# Mutating a minibinder against a transthyretin-like protein

The target is a transthyretin-like family protein from Strongyloidea, or possibly one domain of it.

Target sequence: MYQMRLLIIFALAICSSSIRQQSVAVSGRLMCGDRPAAGVKVKLWDEDDGPDPDDVLDEAYTDEGGAFFLKGSERELTNIDPVVKVYHDCDDGILPGQRKVKFYIPDTYISSGSTPKRVFNLGMINLEIIFAKEERVFF

Starting minibinder: DEEEIDDIVSFVVQILSNRPPGHRPRHPSPPIQINYGDDVTLEVYLDADGHPYVVVLRRDGRRDVYEPATPEEVAELLREIMRAA

Modelled complex:
Amino acid sequence: MYQMRLLIIFALAICSSSIRQQSVAVSGRLMCGDRPAAGVKVKLWDEDDGPDPDDVLDEAYTDEGGAFFLKGSERELTNIDPVVKVYHDCDDGILPGQRKVKFYIPDTYISSGSTPKRVFNLGMINLEIIFAKEERVFF
Amino acid sequence: DEEEIDDIVSFVVQILSNRPPGHRPRHPSPPIQINYGDDVTLEVYLDADGHPYVVVLRRDGRRDVYEPATPEEVAELLREIMRAA
């Protein structure tokens, strides 16, 4: 009786310790034409396939030069799917809502543990580009 | 390294392939600019027809212009440039 309960508790502890801590870090610079896209909301998401909810890992506003840095970690059974989401009004005139674009991060930049070992630099991206899969979101 | 090159190229292709046909920004600045190592800056522009062209800026001030036309041709070009750097 007690030996079977101890084995079950030990097996549950082993399963729990196998859940992976995963981390990612990203940086970049956003432009609106030839000017920095300052004050733009950027979010680092774990975009899950399946029943688990998507999670926000980090968020920030771009600085005066349009630059951002995001990093986050999560303990999850499956590999995380890191995505940078950008919410902006570049080249949007007076239209209500914001343009939302997503940039998927290479999975080779996912590190084991809570501290990212590498930073994926998205480079400099001009938000005047219309992306086929971009959305309009309303707050 | 080769893994980093693959990651950068895939990211550029992701951006270029997710545009409506014929779209280009109104300003002449590059839609995508990426630094590779300390020596090379890659600028991807769109021409009047929305086709990509690449300007390679090197640390010594050289500028080379290439007109690969498609995202797949951009990918091949960028791999060759980064492997040579």
């Amino acid at each position: 009786m007690y030996q079977m309960r101890l084995l079950i508790i030990f097996a549950l502890a082993i399963c729990s310790s196998s859940i992976r801590q995963q981390s990612v870090a990203v940086s970049g610079r956003l432009m609106c034409g030839d000017r920095p896209a300052a004050g733009v909301k950027v979010k680092l998401w774990d975009e899950d396939d399946g029943p688990d909810p998507d999670d926000v890992l980090d968020e920030a506003y771009t600085d005066e030069g349009g630059a951002f840095f995001l990093k986050g970690s999560e303990r999850e059974l499956t590999n995380i799917d890191p995505v940078v989401k950008v919410y902006h009004d570049c080249d949007d005139g007076i239209l209500p809502g914001q343009r939302k674009v997503k940039f998927y991060i290479p999975d080779t930049y996912i590190s084991s543990g809570s501290t990212p070992k590498r930073v994926f630099n998205l480079g400099m991206i001009n938000l005047e580009i219309i992306f086929a899969k971009e959305e309009r979101v309303f707050f | 390294d080769e893994e980093e090159i693959d990651d950068i190229v895939s990211f550029v292709v992701q951006i270029l392939s997710n545009r409506p046909p014929g779209h280009r920004p109104r300003h002449p600045s590059p839609p995508i600019q990426i630094n590779y190592g300390d020596d090379v800056t890659l600028e991807v522009y769109l021409d009047a027809d929305g086709h990509p062209y690449v300007v390679v800026l090197r640390r010594d001030g050289r500028r080379d212009v290439y007109e690969p036309a498609t995202p797949e041709e951009v990918a091949e070009l960028l791999r060759e440039i980064m492997r040579a750097a």

All structures and binding outcomes described here were computed, and none was measured.

Step 1. The starting design, the first template, received two mutations: phenylalanine 11 to tryptophan and serine 29 to glutamine. The pair was predicted to impair binding severely. From the binder's first helix, Phe11 had reached a hydrophobic patch formed by the target's Phe103, Phe120, Leu122 and Ile125. Tryptophan lost Phe103 and Ile125, suggesting a poorer fit for the larger ring. In the binder's loop, Gln29 traded serine's hydrogen bond to the target backbone at Gly33 for bonds at Met124 and Asn126. Either mutation could have been responsible, and neither was kept.

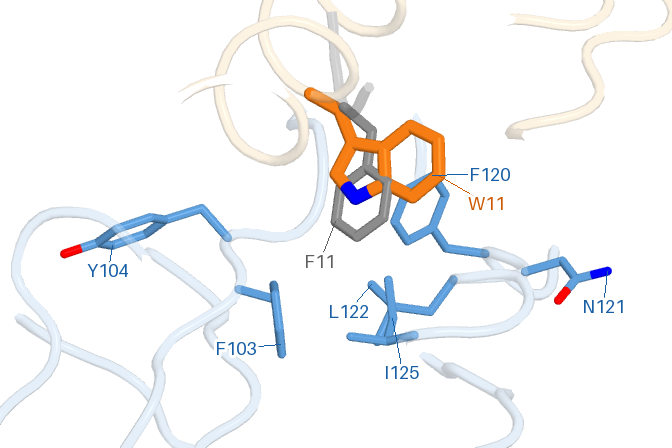
Phenylalanine 11 to tryptophan, with the old side chain in gray, the new one in orange and target residues, including Phe103, Phe120, Leu122 and Ile125, in blue. Each close-up shows one of several predicted models, with close polar atoms joined by dashes; a bond that most other predictions lack is treated as absent in the text.

Step 2. Changing glutamate 4 to alanine and arginine 19 to lysine greatly impaired predicted binding. In the template, Glu4 on the helix only grazed the target's Tyr109 and Arg118, while Arg19 in the loop rested against the target's Ile129. The variant could not be placed reliably on the target, so there were no new contacts to interpret, and it was dropped.

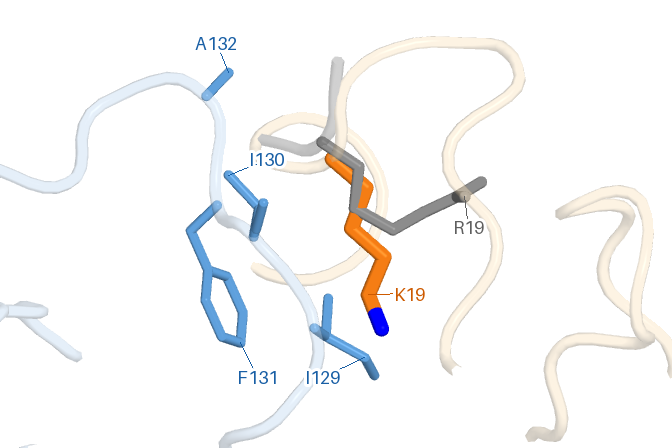
Arginine 19 to lysine, beside target residues Ile129, Ile130, Phe131 and Ala132.

Step 3. Glutamine 14 to threonine, combined with glutamine 33 to arginine, was predicted to impair binding sharply. Gln14 had lain against the target's Tyr104 and hydrogen-bonded to its backbone. Gln33, in the binder's first strand, had paired backbone to backbone with the target's Met124. Threonine tends to suit helices less well than glutamine, but the modelled complex was too uncertain to implicate either mutation. The template stayed as it was.

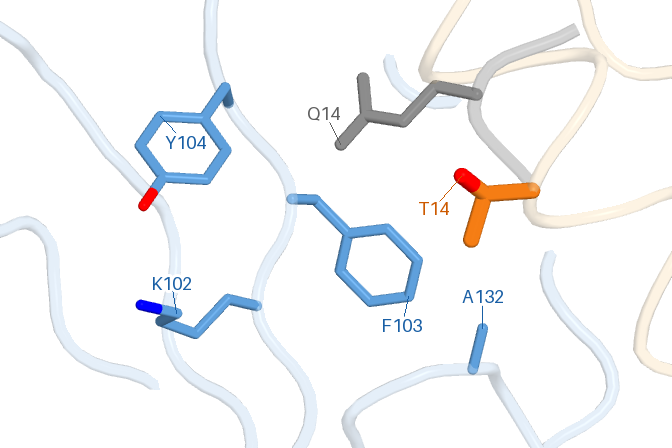
Glutamine 14 to threonine, near the target's Lys102, Phe103, Tyr104 and Ala132.

Step 4. Arginine 19 to valine, made alone, caused a large impairment in predicted binding and was discarded. The long arginine side chain had touched the target's Ile129, and with valine no dependable binding arrangement emerged. A hydrophobic neighbor evidently did not guarantee a good home for a short, branched hydrophobic residue, though the contacts did not reveal why.

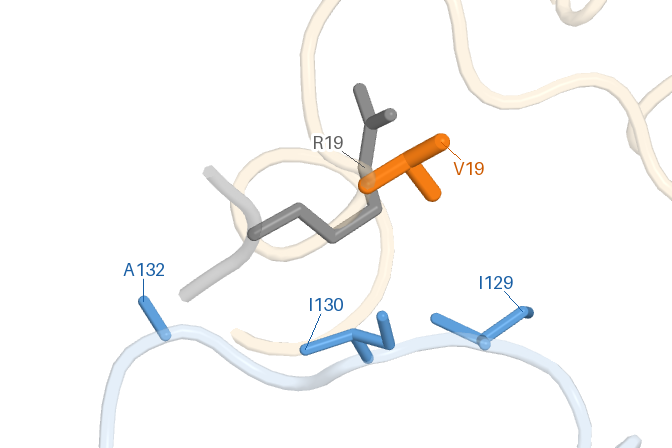
Arginine 19 to valine, with the target's Ile129, Ile130 and Ala132.

Step 5. With aspartate 7 to glutamine and isoleucine 32 to leucine, predicted binding was heavily impaired. Asp7 on the helix had sat against the target's Pro106 and Tyr109 and hydrogen-bonded to Thr108, whereas Ile32 in the strand only brushed the target's Met124. Glutamine may have been too long for the space at position 7, but the variant's placement was too doubtful to confirm that. Both mutations were set aside.

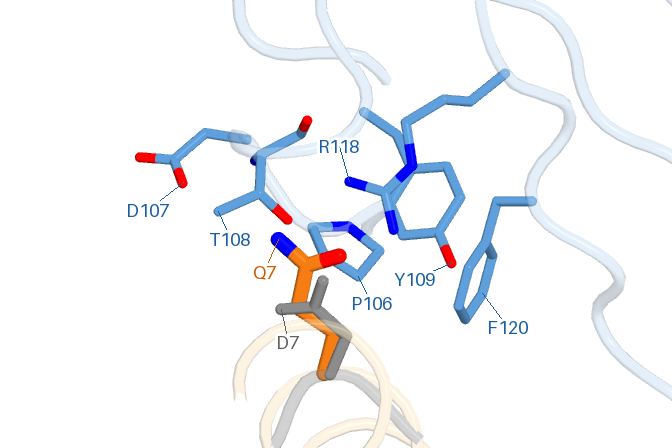
Aspartate 7 to glutamine, with the variant laid onto the earlier design's pose near the target's Pro106, Thr108 and Tyr109.

Step 6. Glutamate 4 to aspartate was predicted to impair binding greatly. The mutation preserved the charge and shortened a side chain that hardly met the target's Tyr109 and Arg118, yet it left no trustworthy model of the complex. Such faint contacts did not explain so large an effect, and Glu4 stayed.

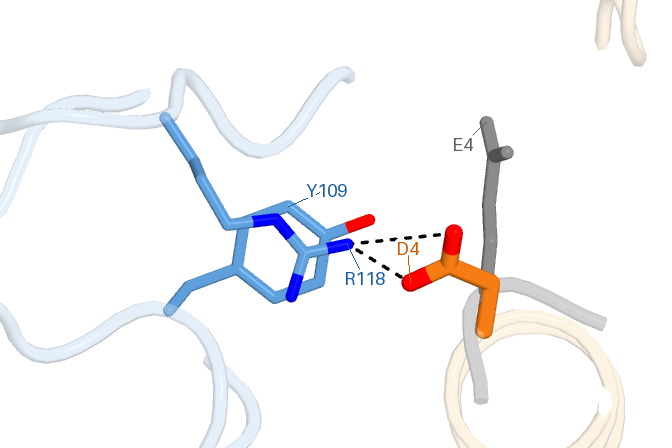
Glutamate 4 to aspartate, next to the target's Tyr109 and Arg118.

Step 7. Aspartate 7 to alanine and proline 20 to valine were together predicted to improve binding. Ala7 gave up the hydrogen bond to the target's Thr108, kept Pro106 and Tyr109, and added Phe120. A small, helix-friendly methyl group plausibly suited these nonpolar rings better than a charge did. In the loop, Pro20 had leaned on the target's Ile130 and Phe131. Val20 touched Ile130 and Ala132 and formed a backbone hydrogen bond with Ile130, perhaps because valine has the amide hydrogen that proline lacks. The credit could not be divided, and both mutations entered the template.

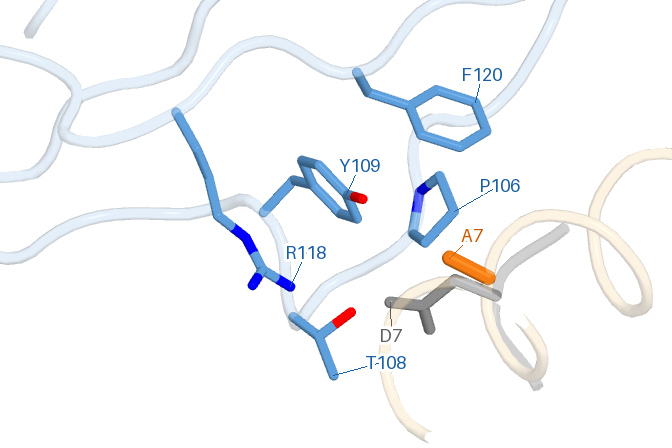
Aspartate 7 to alanine, among the target's Pro106, Thr108, Tyr109 and Phe120.

Step 8. Predicted binding was impaired by proline 25 to lysine. Pro25 had rested on the target's Glu128, but the lysine found no lasting partner, even with that acidic residue in the vicinity. The binder's Arg26 also lost its salt bridge to the target's Asp91, and both Arg26 and His27 lost backbone hydrogen bonds to Glu128. Proline's rigidity may have held this part of the loop in shape, and it was retained.

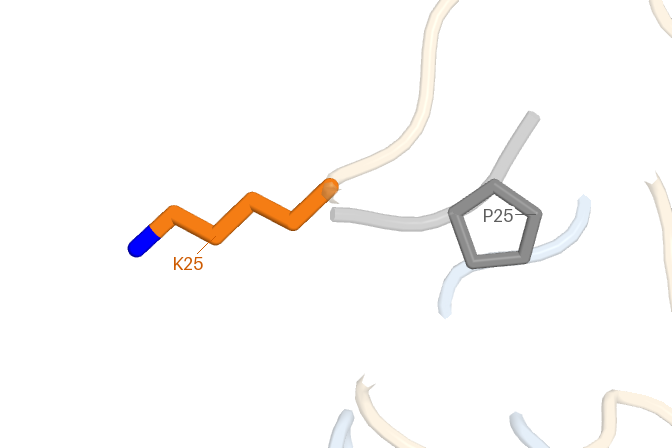
Proline 25 to lysine, with the old binder laid onto the new pose and no target residue close enough to be drawn.

Step 9. Glutamate 4 to aspartate, this time with glutamine 14 to glutamate, was predicted to impair binding. Asp4 gained a hydrogen bond to the target's Tyr109 and a salt bridge to Arg118, but the binder's Glu3 lost its own bridge to that arginine, making this more an exchange than an addition. Glu14 came away from the target's Tyr104, possibly because a carboxylate cannot donate a hydrogen bond as an amide can. Neither mutation was carried forward.

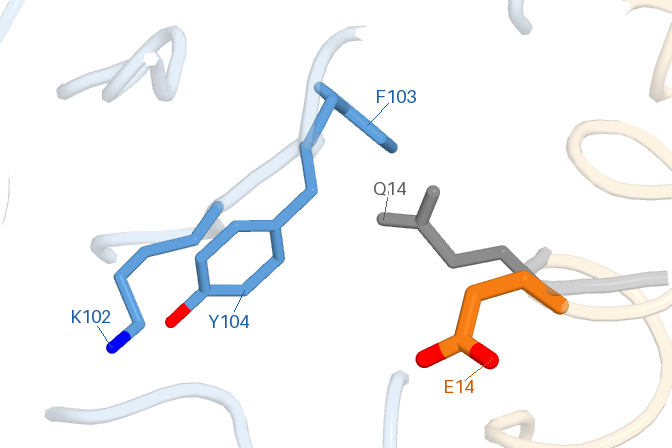
Glutamine 14 to glutamate, beside the target's Lys102, Phe103 and Tyr104.

Step 10. Histidine 27 to asparagine plus isoleucine 32 to glutamine also impaired binding in the prediction. His27 in the loop had contacted the target's Gly33 and Glu128, hydrogen-bonding to the latter, while the smaller asparagine only skimmed Glu128. Gln32 remained at the fringe of the interface, like the isoleucine before it. The looser loop was a possible cause, as was losing a strand-favoring isoleucine, and the pair was rejected.

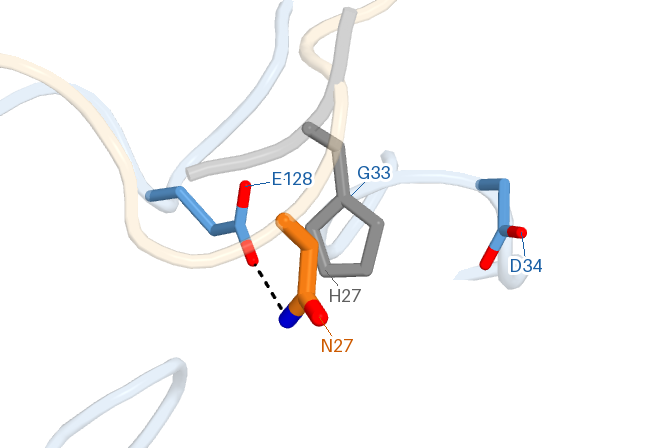
Histidine 27 to asparagine, near the target's Gly33, Asp34 and Glu128.

Step 11. Proline 31 to leucine was predicted to improve binding and became part of the template. Both residues, in the binder's first strand, made a backbone hydrogen bond with the target's Asn126 and lay against Ile129. Nearby, the binder's Arg26 and His27 actually lost their backbone bonds to the target's Glu128, so the contacts did not account for the gain. Leucine may have fitted the strand more comfortably or covered Ile129 more fully.

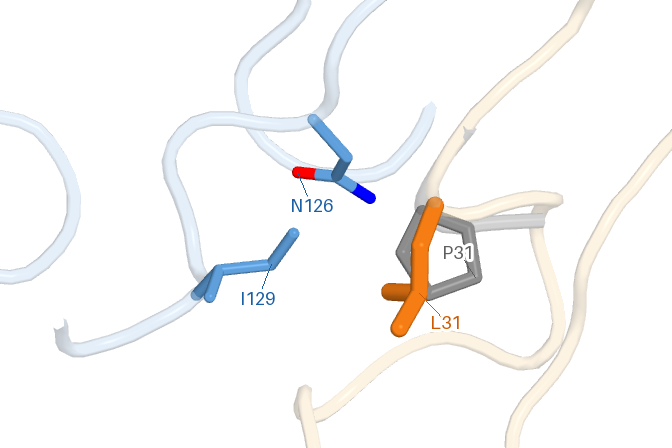
Proline 31 to leucine, with the target's Asn126 and Ile129.

Step 12. Serine 29 to threonine left predicted binding essentially unchanged. In this template, serine only grazed the target's Gly33, Asp34 and Asn126. Threonine, with its extra methyl group, settled against Gly33 and Asp34 and hydrogen-bonded to Asn126. The closer contact brought no clear benefit, so the mutation was not adopted.

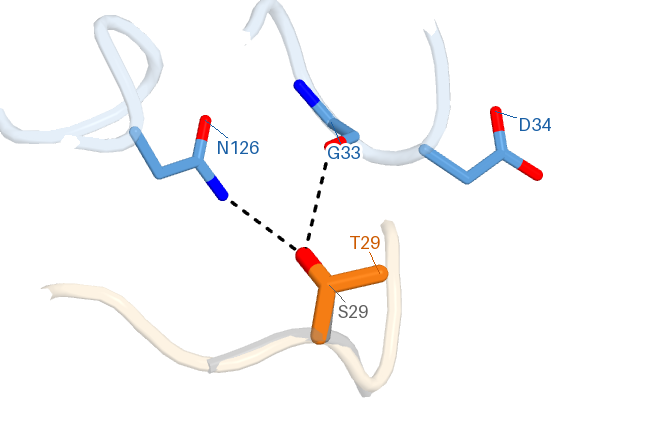
Serine 29 to threonine, facing the target's Gly33, Asp34 and Asn126.

Step 13. Mutating alanine 7 to lysine was predicted to impair binding drastically. Lysine kept the target's Pro106 and formed a salt bridge with Asp107, but lost Tyr109. Along the helix, the salt bridge to the target's Arg118 passed from Glu3 to Glu4. As a single mutation, this was good evidence that the site preferred a small nonpolar residue to a long charged one, even with a new ion pair on offer. Ala7 remained.

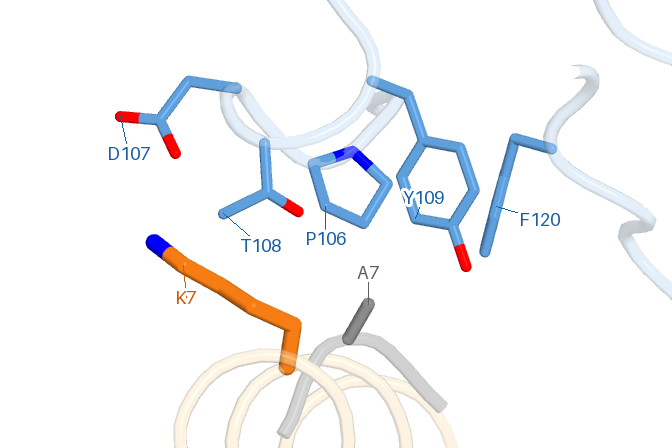
Alanine 7 to lysine, near the target's Pro106, Asp107, Tyr109 and Phe120.

Step 14. Asparagine 18 to tryptophan and arginine 19 to asparagine jointly impaired predicted binding. Trp18, at the end of the helix, preserved the backbone hydrogen bond with the target's Ala132 and spread over Lys102, Phe103, Tyr104 and Lys133. Position 19 made only glancing contact before and after. The broader footprint did not explain the decline, which could have come from either mutation, and both were dropped.

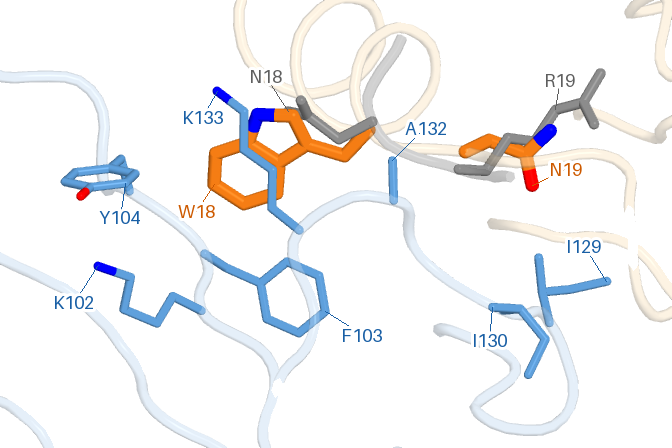
Asparagine 18 to tryptophan and arginine 19 to asparagine, with target residues including Lys102, Phe103, Tyr104, Ala132 and Lys133.

Step 15. Valine 20 to leucine with arginine 26 to tyrosine was predicted to impair binding badly. Leu20 maintained the backbone hydrogen bond to the target's Ile130 and the contact with Ala132, but no longer nestled against Ile130. Tyr26 gave up arginine's salt bridge to the target's Asp91 without finding another partner, and the binder's Pro25 slipped off the target's Glu128. The loop seemed to fit less well overall, and the template was left alone.

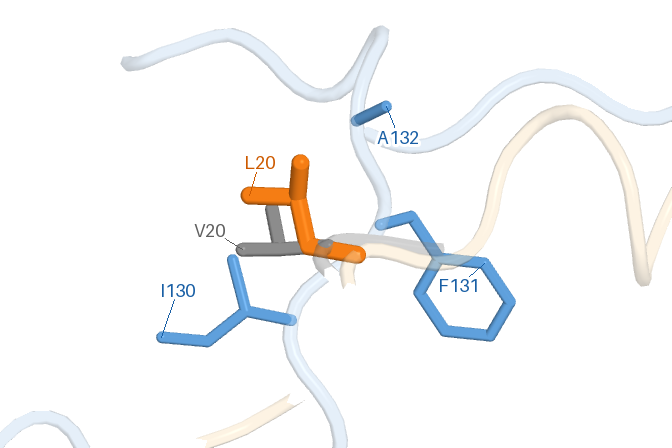
Valine 20 to leucine, beside the target's Ile130, Phe131 and Ala132.

Step 16. Glutamine 14 to phenylalanine made little difference to predicted binding and was not kept. The ring lost glutamine's hydrogen bond and contact with the target's Tyr104, and only brushed Lys102 and Phe103. That hydrogen bond therefore appeared dispensable, and its loss alone was unlikely to explain steps 3 and 9.

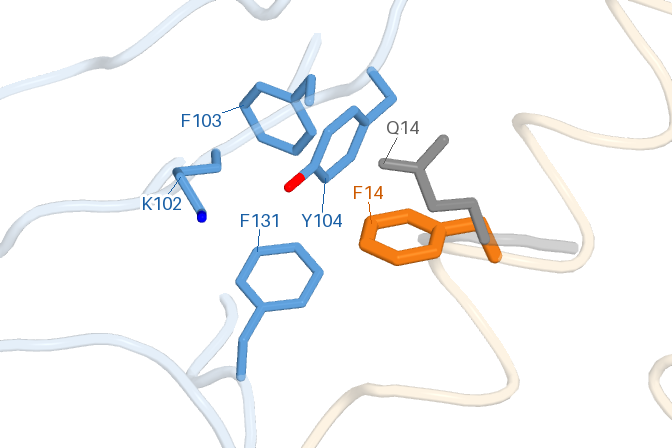
Glutamine 14 to phenylalanine, near the target's Lys102, Phe103, Tyr104 and Phe131.

Step 17. After isoleucine 15 to leucine and arginine 26 to glutamine, predicted binding stayed about level. Leu15 on the helix met the target's Phe103 and Phe131 just as isoleucine had, a natural match for a hydrophobic residue of equal size. Gln26 lost the salt bridge to the target's Asp91. Unless the two effects cancelled, that bridge mattered little and was probably not the main problem in step 15. The template did not change.

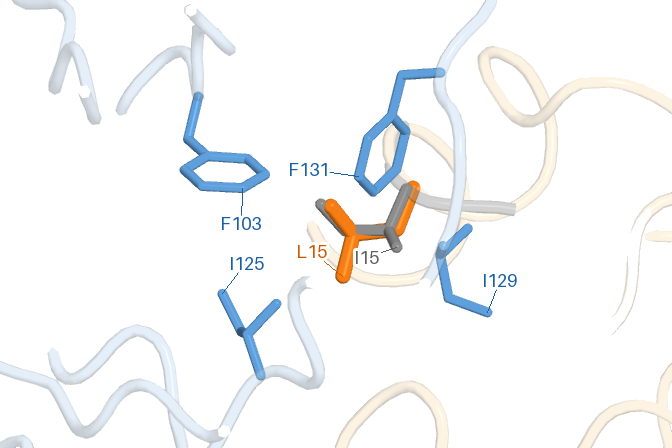
Isoleucine 15 to leucine, among the target's Phe103, Ile125, Ile129 and Phe131.

Step 18. Serine 29 to asparagine and isoleucine 34 to arginine improved predicted binding. Asn29 sat against the target's Gly33 and Asp34, which serine had scarcely reached. In the strand, Ile34 had made only slight contact with the target's Leu122, whereas the longer arginine hydrogen-bonded to the backbone of Asn121 and lay over Gly123. The binder's Pro30 gained a backbone bond to the target's Asn126 and Leu31 reached Glu128, although His27 lost its hydrogen bond to Glu128. The strand seemed more fully engaged, but neither mutation was tested alone. Both joined the template.

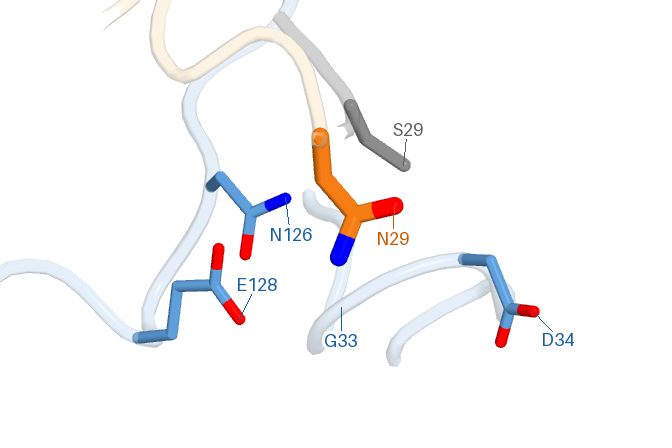
Serine 29 to asparagine, with the target's Gly33, Asp34, Asn126 and Glu128.

Step 19. Phenylalanine 11 to leucine, paired with asparagine 18 to tyrosine, was predicted to impair binding. Leu11 held on to the target's Phe103, Phe120 and Leu122 but lost Ile125, as tryptophan had in step 1. Tyr18 kept the backbone bond to the target's Ala132 and added contact with Lys133. Leucine may have underfilled the hydrophobic patch, although an aromatic residue at position 18 had also featured in the decline at step 14. Neither mutation was retained.

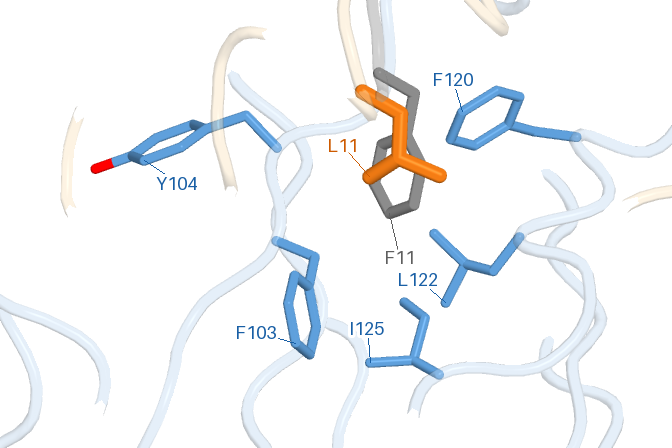
Phenylalanine 11 to leucine, against the target's Phe103, Phe120, Leu122 and Ile125.

The best design was the template from step 18, carrying aspartate 7 to alanine, proline 20 to valine, serine 29 to asparagine, proline 31 to leucine and isoleucine 34 to arginine. It was predicted to bind far better than the starting design, and its interface was modelled with confidence.

Final minibinder: DEEEIDAIVSFVVQILSNRVPGHRPRHPNPLIQRNYGDDVTLEVYLDADGHPYVVVLRRDGRRDVYEPATPEEVAELLREIMRAA

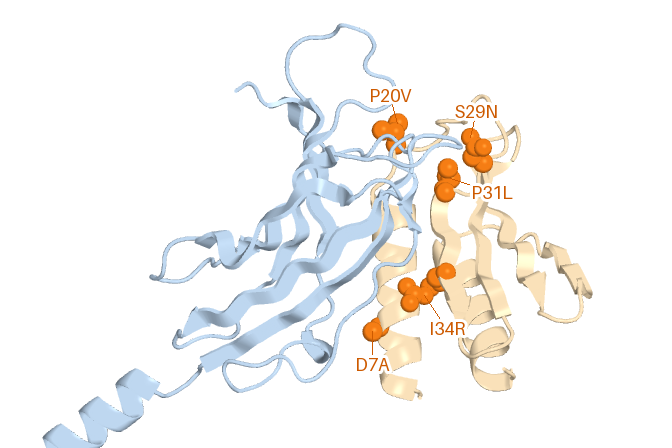
The whole final complex, with the target in pale blue, the binder in pale orange and the side chains that differ from the start as orange spheres.

On this target, the predictions favor a helix with well-sized nonpolar side chains. That means a small alanine at binder position 7 against the target's Pro106, Tyr109 and Phe120, phenylalanine at 11 spanning Phe103, Phe120, Leu122 and Ile125, and isoleucine or leucine at 15 against Phe103 and Phe131. At the helix's start, the binder's Glu3 supplied a negative charge for the target's Arg118.

They also favor a loop and strand that hydrogen-bond to the target's backbone. The binder's Asn18 and Val20 paired with the target's Ala132 and Ile130, and its Leu31 and Gln33 with Asn126 and Met124. Leucine in place of proline at 31 was the only improvement isolated to a single mutation. The best design also had a compact polar asparagine at 29, beside the target's Gly33 and Asp34, and a long hydrogen-bond donor, arginine, at 34 reaching the target's Asn121.

The predictions argue most directly against lysine at binder positions 7 and 25 and, in the starting design, against aspartate at 4 and valine at 19. Replacing Phe11, putting an aromatic residue at 18 and lengthening Val20 also fared poorly, though only in pairs. Extra contacts and new salt bridges were not enough by themselves to improve predicted binding, which seemed to depend more on side chains that fitted their space and preserved the backbone pairing.